# Nanobody design against a Micrococcales nuclease

The target was a nuclease from Micrococcales, possibly a single domain of it.

Target sequence: MSNPSRTDVLPIQEVVAKASPSAWLDGLVLSSRPAELTVVLLDGGVRTLTTGAGAPVGEPVAVHPVAELVAVGGVWFSARAEVAVEA

Starting nanobody, numbered sequentially along the chain: QVQLQESGGGLVQPGGSLRLSCTASESNVRFLLMGWYRQISGKERELVARIMLSTGATDYSDSVKGRFTITRDNTKNTVYLQMNSLKRGDTAVYYCNAYYLLGGEVHEIWGQGTQVTVSS

Predicted complex (target, then binder):
């Protein structure tokens, strides 16, 4: 059984996120696919994330863009934002 | 059919206040995220304020922090934008924007817009 708080997150990501807690952005899931999560954030941004995190459509989440994390149900996952949004 | 109706826009002097309302039509849908954007003539539409309906979390653009307040009404599917200390630079068309859940999918919808003019 894996540690509930352990995922693909590197120690440096944890350090950055803990040092910058105000950088977390609240949002919700627009779509979820294997290895891909699209979210809309309170700051108005829509982000497509490459991540192992899964979450139902409409689920509240938080994104840390500096540490490259997404939080789902309090659990942190590595999440890399895509450079461009394709039409 | 889900529709958004904005109201409360108008002409106001600098330093004045307005309250915008955005009401979603009655339907069997769950609204998740609602907010306000504005478009200043000749510029791109920009976020003004948003509220996550499930948690009450809010965000504001830097240009309106401390002057504008977004709230949700206990009456379902309505949000308000209280705009205080209005400046000429706040003149814009203000659009309500919402995300709602229907049929297991999240949908985005925009209102038609309401004009706010700050002028003496």
């Amino acid at each position: 059984m894996s540690n509930p708080s352990r995922t693909d997150v590197l120690p440096i990501q944890e350090v950055v996120a803990k040092a910058s807690p105000s950088a977390w952005l609240d949002g919700l899931v627009l779509s979820s696919r294997p290895a891909e999560l699209t979210v809309v954030l309170l700051d108005g941004g829509v982000r497509t994330l490459t991540t192992g995190a899964g979450a139902p459509v409409g689920e509240p989440v938080a994104v840390h863009p500096v540490a490259e994390l997404v939080a789902v149900g309090g659990v942190w996952f590595s999440a890399r934002a895509e450079v461009a949004v394709e039409a | 059919q889900v529709q958004l109706q904005e109201s409360g826009g108008g002409l106001v002097q600098p330093g004045g206040s307005l309250r915008l309302s955005c009401t979603a039509s009655e339907s069997n849908v769950r609204f998740l995220l609602m907010g306000w954007y504005r478009q200043i003539s000749g510029k791109e539409r920009e976020l003004v304020a948003r509220i996550m309906l499930s948690t009450g979390a809010t965000d504001y653009s830097d240009s309106v922090k401390g002057r504008f307040t977004i709230t949700r009404d206990n009456t379902k599917n309505t949000v308000y934008l209280q705009m205080n200390s209005l400046k000429r630079g706040d003149t814009a068309v203000y659009y309500c924007n919402a995300y709602y859940l229907l049929g297991g999918e999240v949908h985005e919808i925009w209102g038609q817009g309401t004009q706010v003019t700050v002028s003496s």

All structures and binding outcomes here were predicted by computation, and none was measured in an assay.

## L33V

The binder's Leu33, in CDR1, packed against the target's Leu28 and Val40. Predicted affinity for the L33V variant dropped sharply relative to the starting design, which remained the running best. The mutant could not be placed on the target with confidence. Valine is shorter and branches next to the backbone, so it probably could not reach this hydrophobic patch.

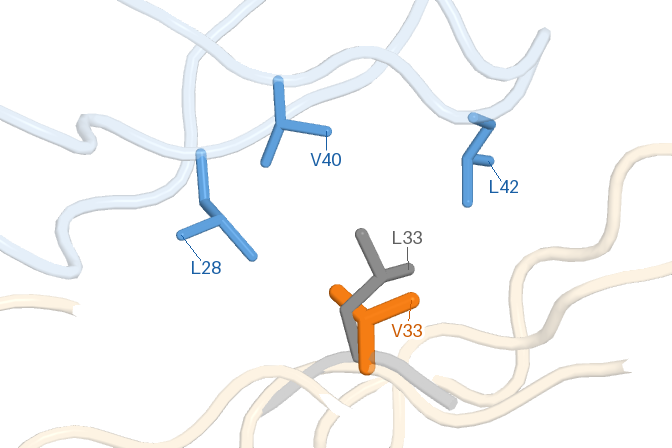
L33V laid onto the starting pose near target Leu28, Val40 and Leu42, with the old side chain gray, the new one orange and target residues blue. Only one of the repeated predictions is pictured each time, with dashes for its possible hydrogen bonds; a bond that most other predictions lack is treated as absent in the text.

## L33R/R50Y/L101Q

Besides Leu33, this mutant replaced Arg50 in CDR2, which hydrogen-bonded to the backbone of target Leu41 and packed on Leu42, and Leu101 in CDR3, which grazed target Val57. With L33R/R50Y/L101Q, predicted binding deteriorated greatly versus the running best. No reliable pose emerged. A charge facing hydrophobic residues from position 33 was a plausible cause, though the swaps were not separated.

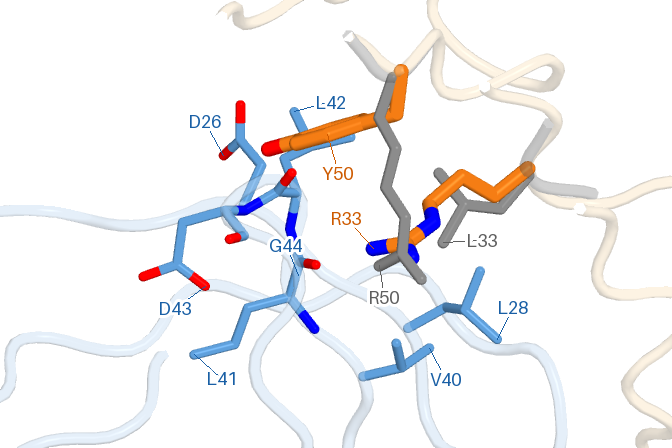
L33R and R50Y laid onto the starting pose, near target Leu28, Val40, Leu41 and Leu42.

## L33D/R50H/G104A

Leu33 and Arg50 were replaced again, along with Gly104, a CDR3 residue that only brushed target Val57. Binding after L33D/R50H/G104A was predicted to be far worse than that of the running best. Again there was no trustworthy pose. Burying aspartate against target Leu28 and Val40 would be costly, but the other swaps may also have contributed.

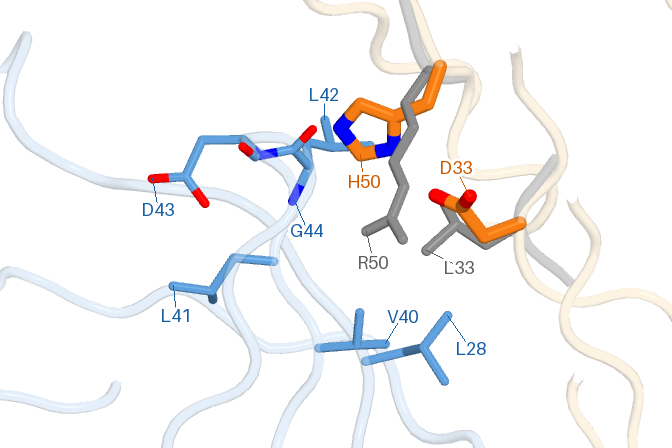
L33D and R50H laid onto the starting pose, near target Leu28 and Val40 through Gly44.

## Y99K/G103D/H107Y

In CDR3, Tyr99 packed on the target's Leu30 and Val40, while Gly103 and His107 made no steady contact. Predicted affinity for the Y99K/G103D/H107Y variant fell steeply, and it was dropped. Its position on the target was uncertain. Trading an aromatic ring for a charged lysine on a hydrophobic surface was the likeliest problem, although that swap was never tested alone.

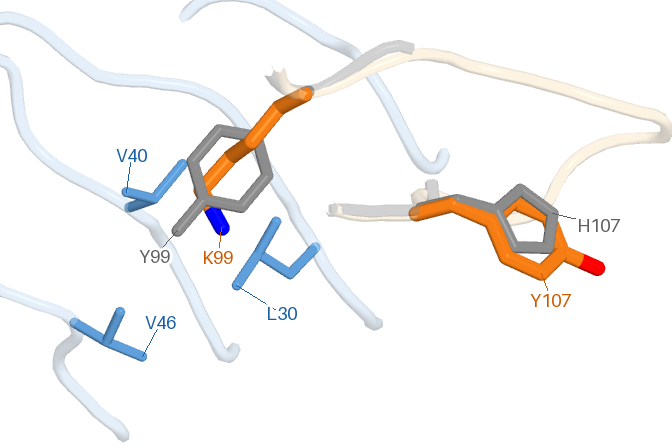
Y99K and H107Y laid onto the starting pose, near target Leu30, Val40 and Val46.

## E105W

The binder's Glu105, in CDR3, made only glancing contact with target Val57. With E105W, modelled binding held steady versus the running best, and the swap was not kept. Tryptophan touched Val57 just as lightly, suggesting that this position lay too far out for a large ring to find useful packing.

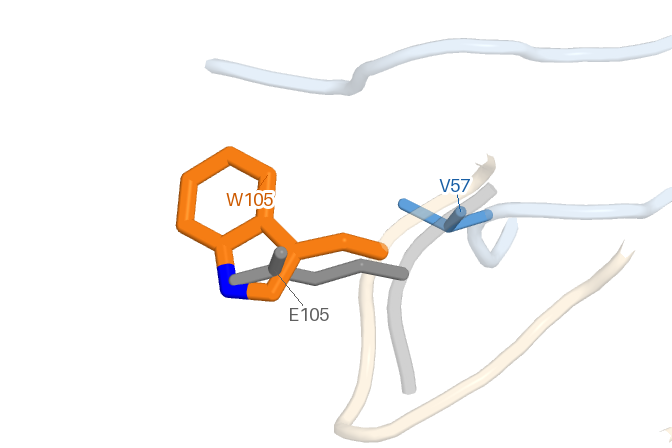
E105W beside target Val57.

## L33M

This mutant changed only Leu33, the CDR1 residue resting on target Leu28 and Val40. Binding after L33M was predicted to be better than that of the starting design, and the mutant became the running best. Methionine kept those contacts and also reached target Leu42. Its longer, flexible, nonpolar side chain probably covered more of the patch, consistent with the poor showing of the shorter valine.

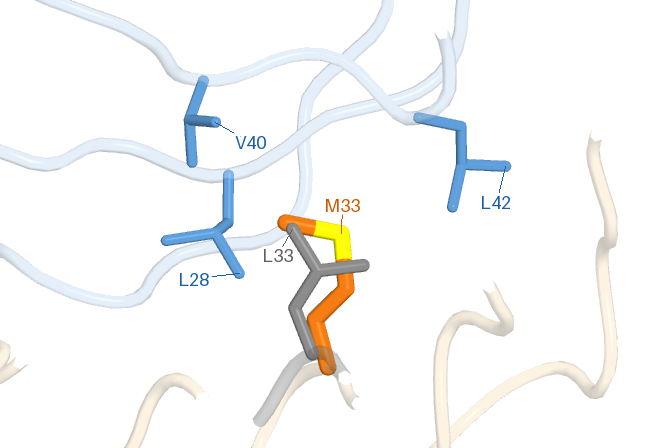
L33M with target Leu28, Val40 and Leu42.

## M52L/T58L/D59M

These swaps all fell in CDR2. In the running best, Met52 packed on target Gly27 and Leu42, Thr58 skimmed Leu42, and Asp59 lay against Leu42 and Asp43. Predicted affinity for the M52L/T58L/D59M variant went up, and all three swaps were carried forward.

Leu52 packed on target Gly27 and Leu28, Leu58 stayed peripheral, and Met59 kept the aspartate's partners. The binder's Thr55 also gained contact with target Pro60. Removing a negative charge beside target Asp43 may have helped, but the gain could only be credited to the set.

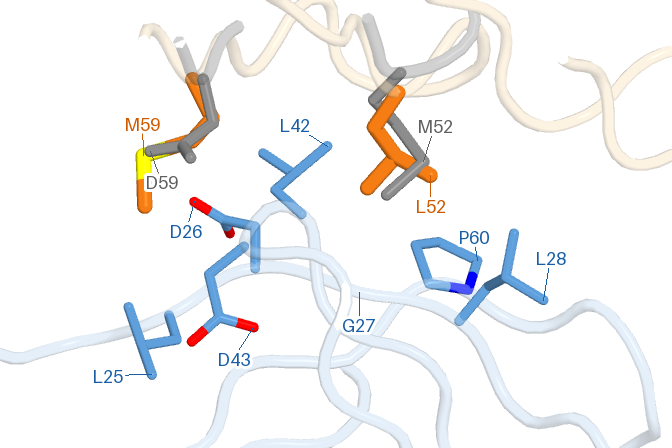
M52L and D59M near target Gly27, Leu28, Leu42 and Asp43.

## R50F

The binder's Arg50 was still hydrogen-bonded to the backbone of target Leu41. With R50F, predicted binding deteriorated versus the running best, so arginine stayed. Phenylalanine made little contact, even with target Leu42. The binder's Leu52 picked up Leu42, while Tyr99 lost target Leu30. The ring cannot donate a conventional hydrogen bond, which probably left the target's backbone without a partner.

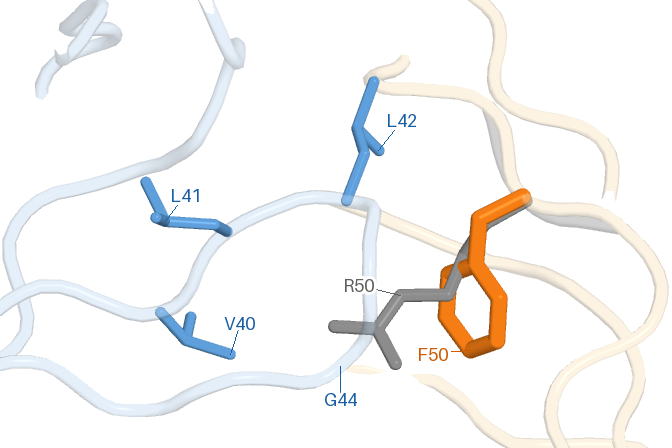
R50F facing target Val40, Leu41, Leu42 and Gly44.

## R50N

Here the same Arg50, with its bond to the target's Leu41 backbone, became asparagine. Binding after R50N was computed to be better than that of the running best, and the swap was carried forward.

Asn50 hydrogen-bonded to the backbone of target Leu42 and packed against that residue. The binder's Met59 gained target Leu25, while Met33 lost Val40. A small neutral amide seemed to satisfy the backbone without arginine's bulk and charge, perhaps letting CDR2 settle more closely.

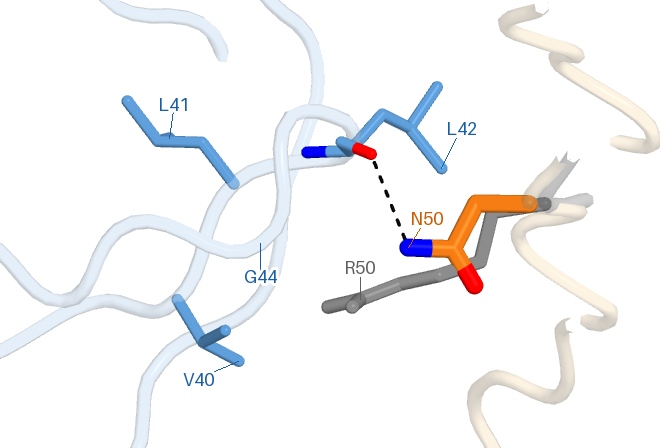
R50N facing target Val40, Leu41, Leu42 and Gly44.

## L52I

The binder's Leu52 lay over target Gly27 and Leu28. Predicted affinity for the L52I variant stayed about the same, and leucine was retained. Isoleucine packed on target Asp26, Gly27 and Leu42. The binder's Met33 regained target Val40, and Val106 lost Leu28. The similarly sized side chain apparently redistributed the packing with little net effect.

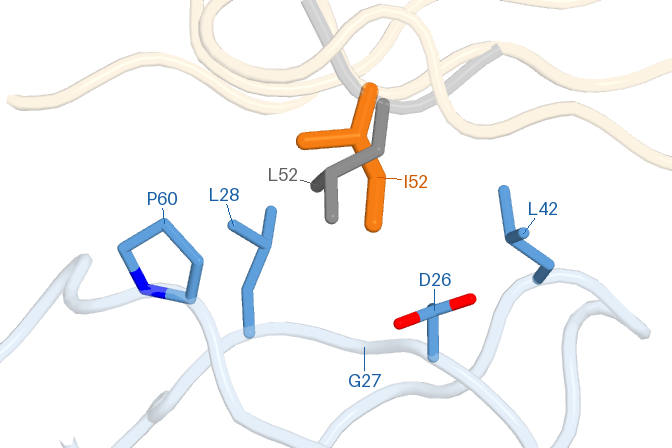
L52I near target Asp26, Gly27, Leu28, Leu42 and Pro60.

## L58Q

The binder's Leu58, in CDR2, only brushed target Leu42. With L58Q, predicted binding held steady versus the running best, which was unchanged. Glutamine made the same marginal contact. That a polar residue served equally well suggested that leucine's hydrophobicity contributed little here.

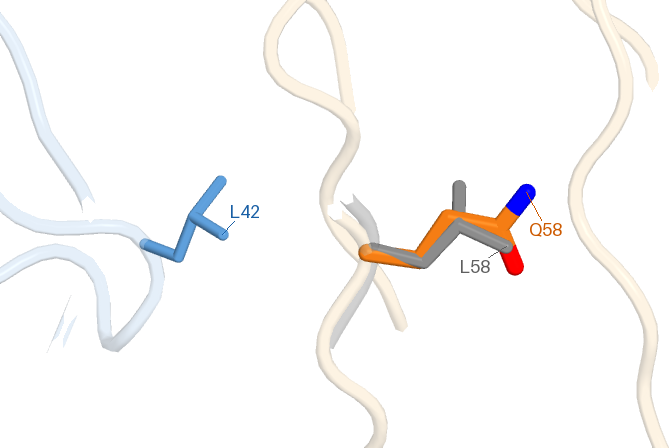
L58Q beside target Leu42.

## S54K

Ser54, in the binder's CDR2, grazed target Pro60. Binding after S54K was predicted to be on par with that of the running best, and serine stayed. Lysine packed on Pro60, and the binder's Met33 recovered target Val40. The added packing may have been too exposed to matter, or offset by the cost of ordering a flexible side chain.

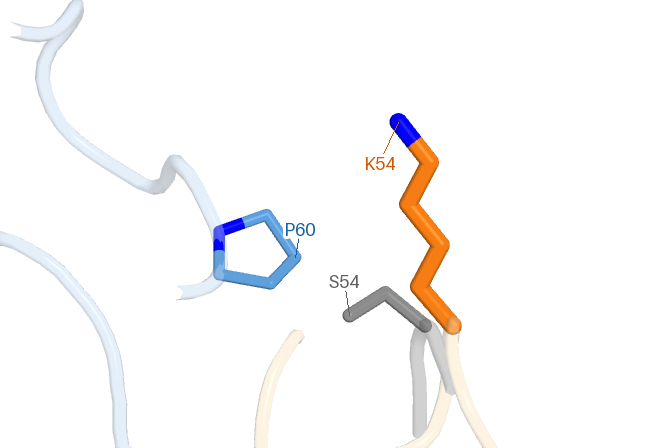
S54K beside target Pro60.

## L58F

This mutant put an aromatic ring in place of the binder's Leu58, at the fringe of target Leu42. Predicted affinity for the L58F variant was essentially unchanged, so it was not adopted. Phenylalanine also scarcely met Leu42, probably because this side chain pointed mostly away from the target.

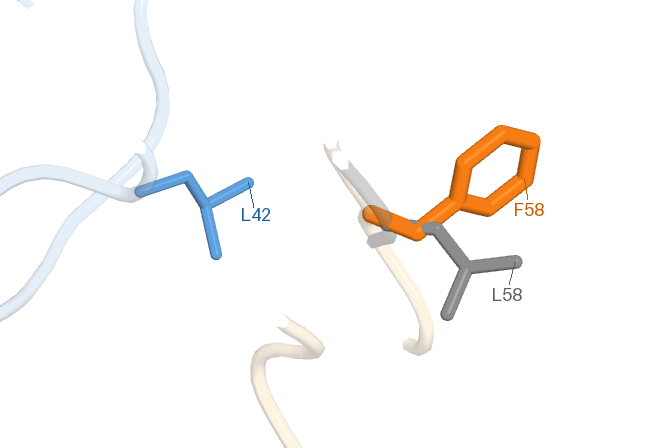
L58F beside target Leu42.

## V106L

The binder's Val106, in CDR3, packed on target Leu28, Leu30 and Val57. With V106L, modelled binding stayed level with the running best, and valine was retained. Leucine kept Leu28 and Leu30 but lost Val57. The binder's Leu32 gained target Gly58, while Tyr99 lost Leu30. The patch seemed to accept either aliphatic residue, with gains and losses roughly cancelling.

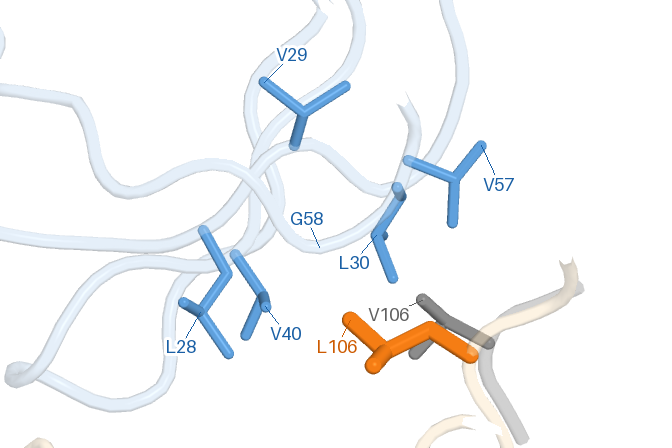
V106L near target Leu28, Leu30, Val40, Val57 and Gly58.

## M33L/N50R/L58T

This mutant restored starting residues at Met33, which packed on target Leu28 and Leu42, at Asn50, which bonded to the Leu42 backbone, and at the peripheral Leu58. Binding after M33L/N50R/L58T was predicted to be far worse than that of the running best.

Leu33 touched target Leu28, Val40 and Leu42, Arg50 bonded to the Leu41 backbone, and Thr58 stayed marginal. The binder's Thr55 lost target Pro60, and Met59 lost Leu25. The decline fitted the undoing of L33M and R50N, each favorable alone, though their shares here were unknown.

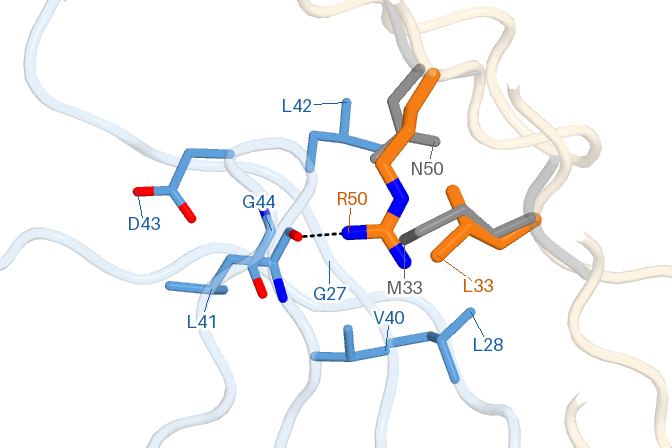
M33L and N50R near target Leu28, Val40, Leu41 and Leu42.

## L58M

The binder's Leu58, in light contact with target Leu42, was swapped for methionine. Predicted affinity for the L58M variant stayed about the same, and leucine was kept. Methionine made no closer approach. As with glutamine and phenylalanine, the side chain was probably too peripheral to matter.

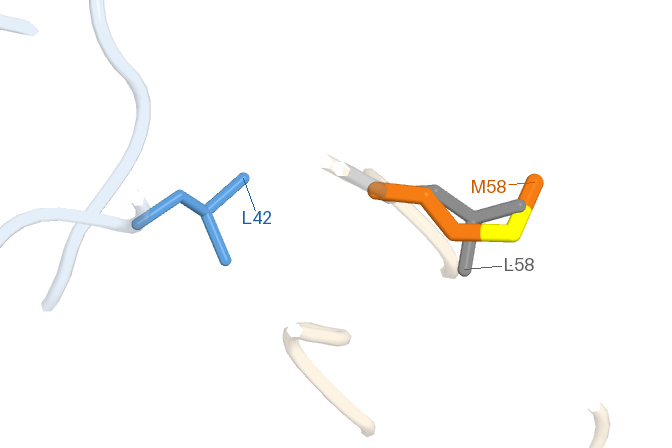
L58M beside target Leu42.

## N50R/L58T/M59D

In CDR2, Asn50 bonded to the target's Leu42 backbone, Leu58 skimmed Leu42, and Met59 packed on target Leu25, Leu42 and Asp43. With N50R/L58T/M59D, predicted binding deteriorated sharply versus the running best.

Arg50 bonded to the backbones of both Leu41 and Leu42, and the binder's Met33 regained target Val40, yet neither compensated. Thr58 remained marginal. Asp59 lost Leu25 and put a negative charge back beside target Asp43. That charge and arginine's bulk were plausible causes, but they were not separated.

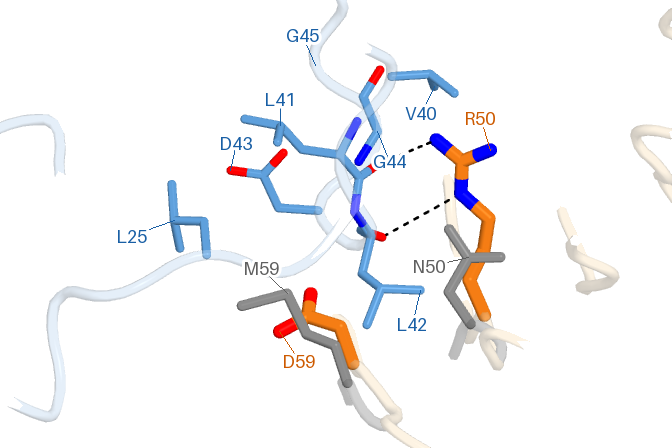
N50R and M59D near target Leu25, Leu41, Leu42 and Asp43.

## L52Y

The binder's Leu52, packed on target Gly27 and Leu28, became tyrosine. Binding after L52Y was predicted to be much worse than that of the running best, so leucine stayed.

Tyrosine spread across target Asp26, Gly27, Leu28, Leu42 and Pro60, and hydrogen-bonded to the Gly27 backbone. However, the binder's Thr55 lost target Pro60, Ala57 lost Asp26, and Met59 lost Leu25. The large ring probably propped the rest of CDR2 off the surface, costing more than its own contacts returned.

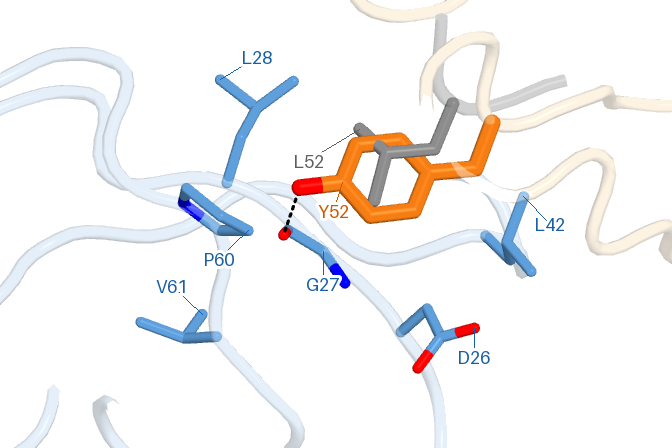
L52Y near target Asp26, Gly27, Leu28, Leu42 and Pro60.

## Overall best design

The best design carried L33M/R50N/M52L/T58L/D59M. It had a confidently modelled interface and was predicted to bind far better than the starting nanobody.

Final sequence: QVQLQESGGGLVQPGGSLRLSCTASESNVRFLMMGWYRQISGKERELVANILLSTGALMYSDSVKGRFTITRDNTKNTVYLQMNSLKRGDTAVYYCNAYYLLGGEVHEIWGQGTQVTVSS

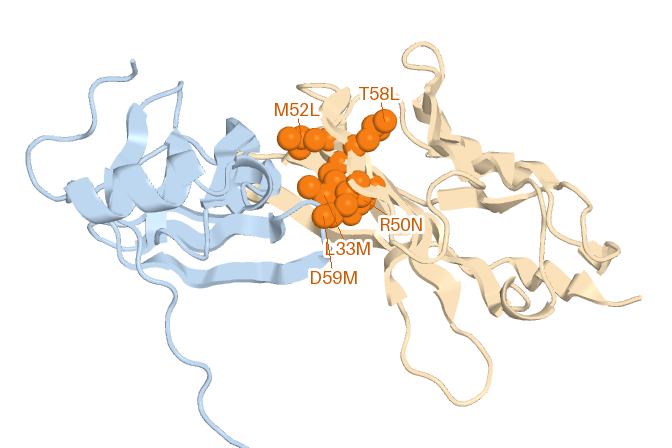
The whole final complex, with the target pale blue, the binder pale orange and side chains that differ from the start shown as orange spheres.

## What the target wants from a binder

The predictions favored nonpolar coverage of the target's exposed strands and the neighboring Leu42 loop. At binder position 33, methionine did best, reaching target Leu28 and Leu42. Leucine was workable, whereas valine and the mutants carrying a charge there lost a dependable pose. In CDR3, Tyr99 covered target Leu30 and Val40, and position 106 accepted valine or leucine against Leu28 and Leu30. The binder's Leu32 on target Leu28 and framework Leu47 on target Asp43 also contributed contacts but were never varied.

In CDR2, the predictions favored a compact hydrogen-bonding residue at position 50, where asparagine, paired with the target's Leu42 backbone, beat arginine, and arginine beat phenylalanine. Position 52 suited a medium aliphatic residue, leucine or isoleucine, over target Gly27. Methionine at 59 lay against target Leu25, Leu42 and Asp43, and appeared preferable to aspartate, though only in combined swaps. The binder's Thr55 and Ala57 completed the edge at target Pro60 and Asp26.

The predictions argued against shortening position 33, placing aromatic rings at 50 or 52 and, less certainly, putting charges at 33, 59 or 99. Single swaps at binder positions 54, 58 and 105 made little difference. Extra contacts at one residue did not ensure better predicted binding, particularly when its neighbors lost theirs.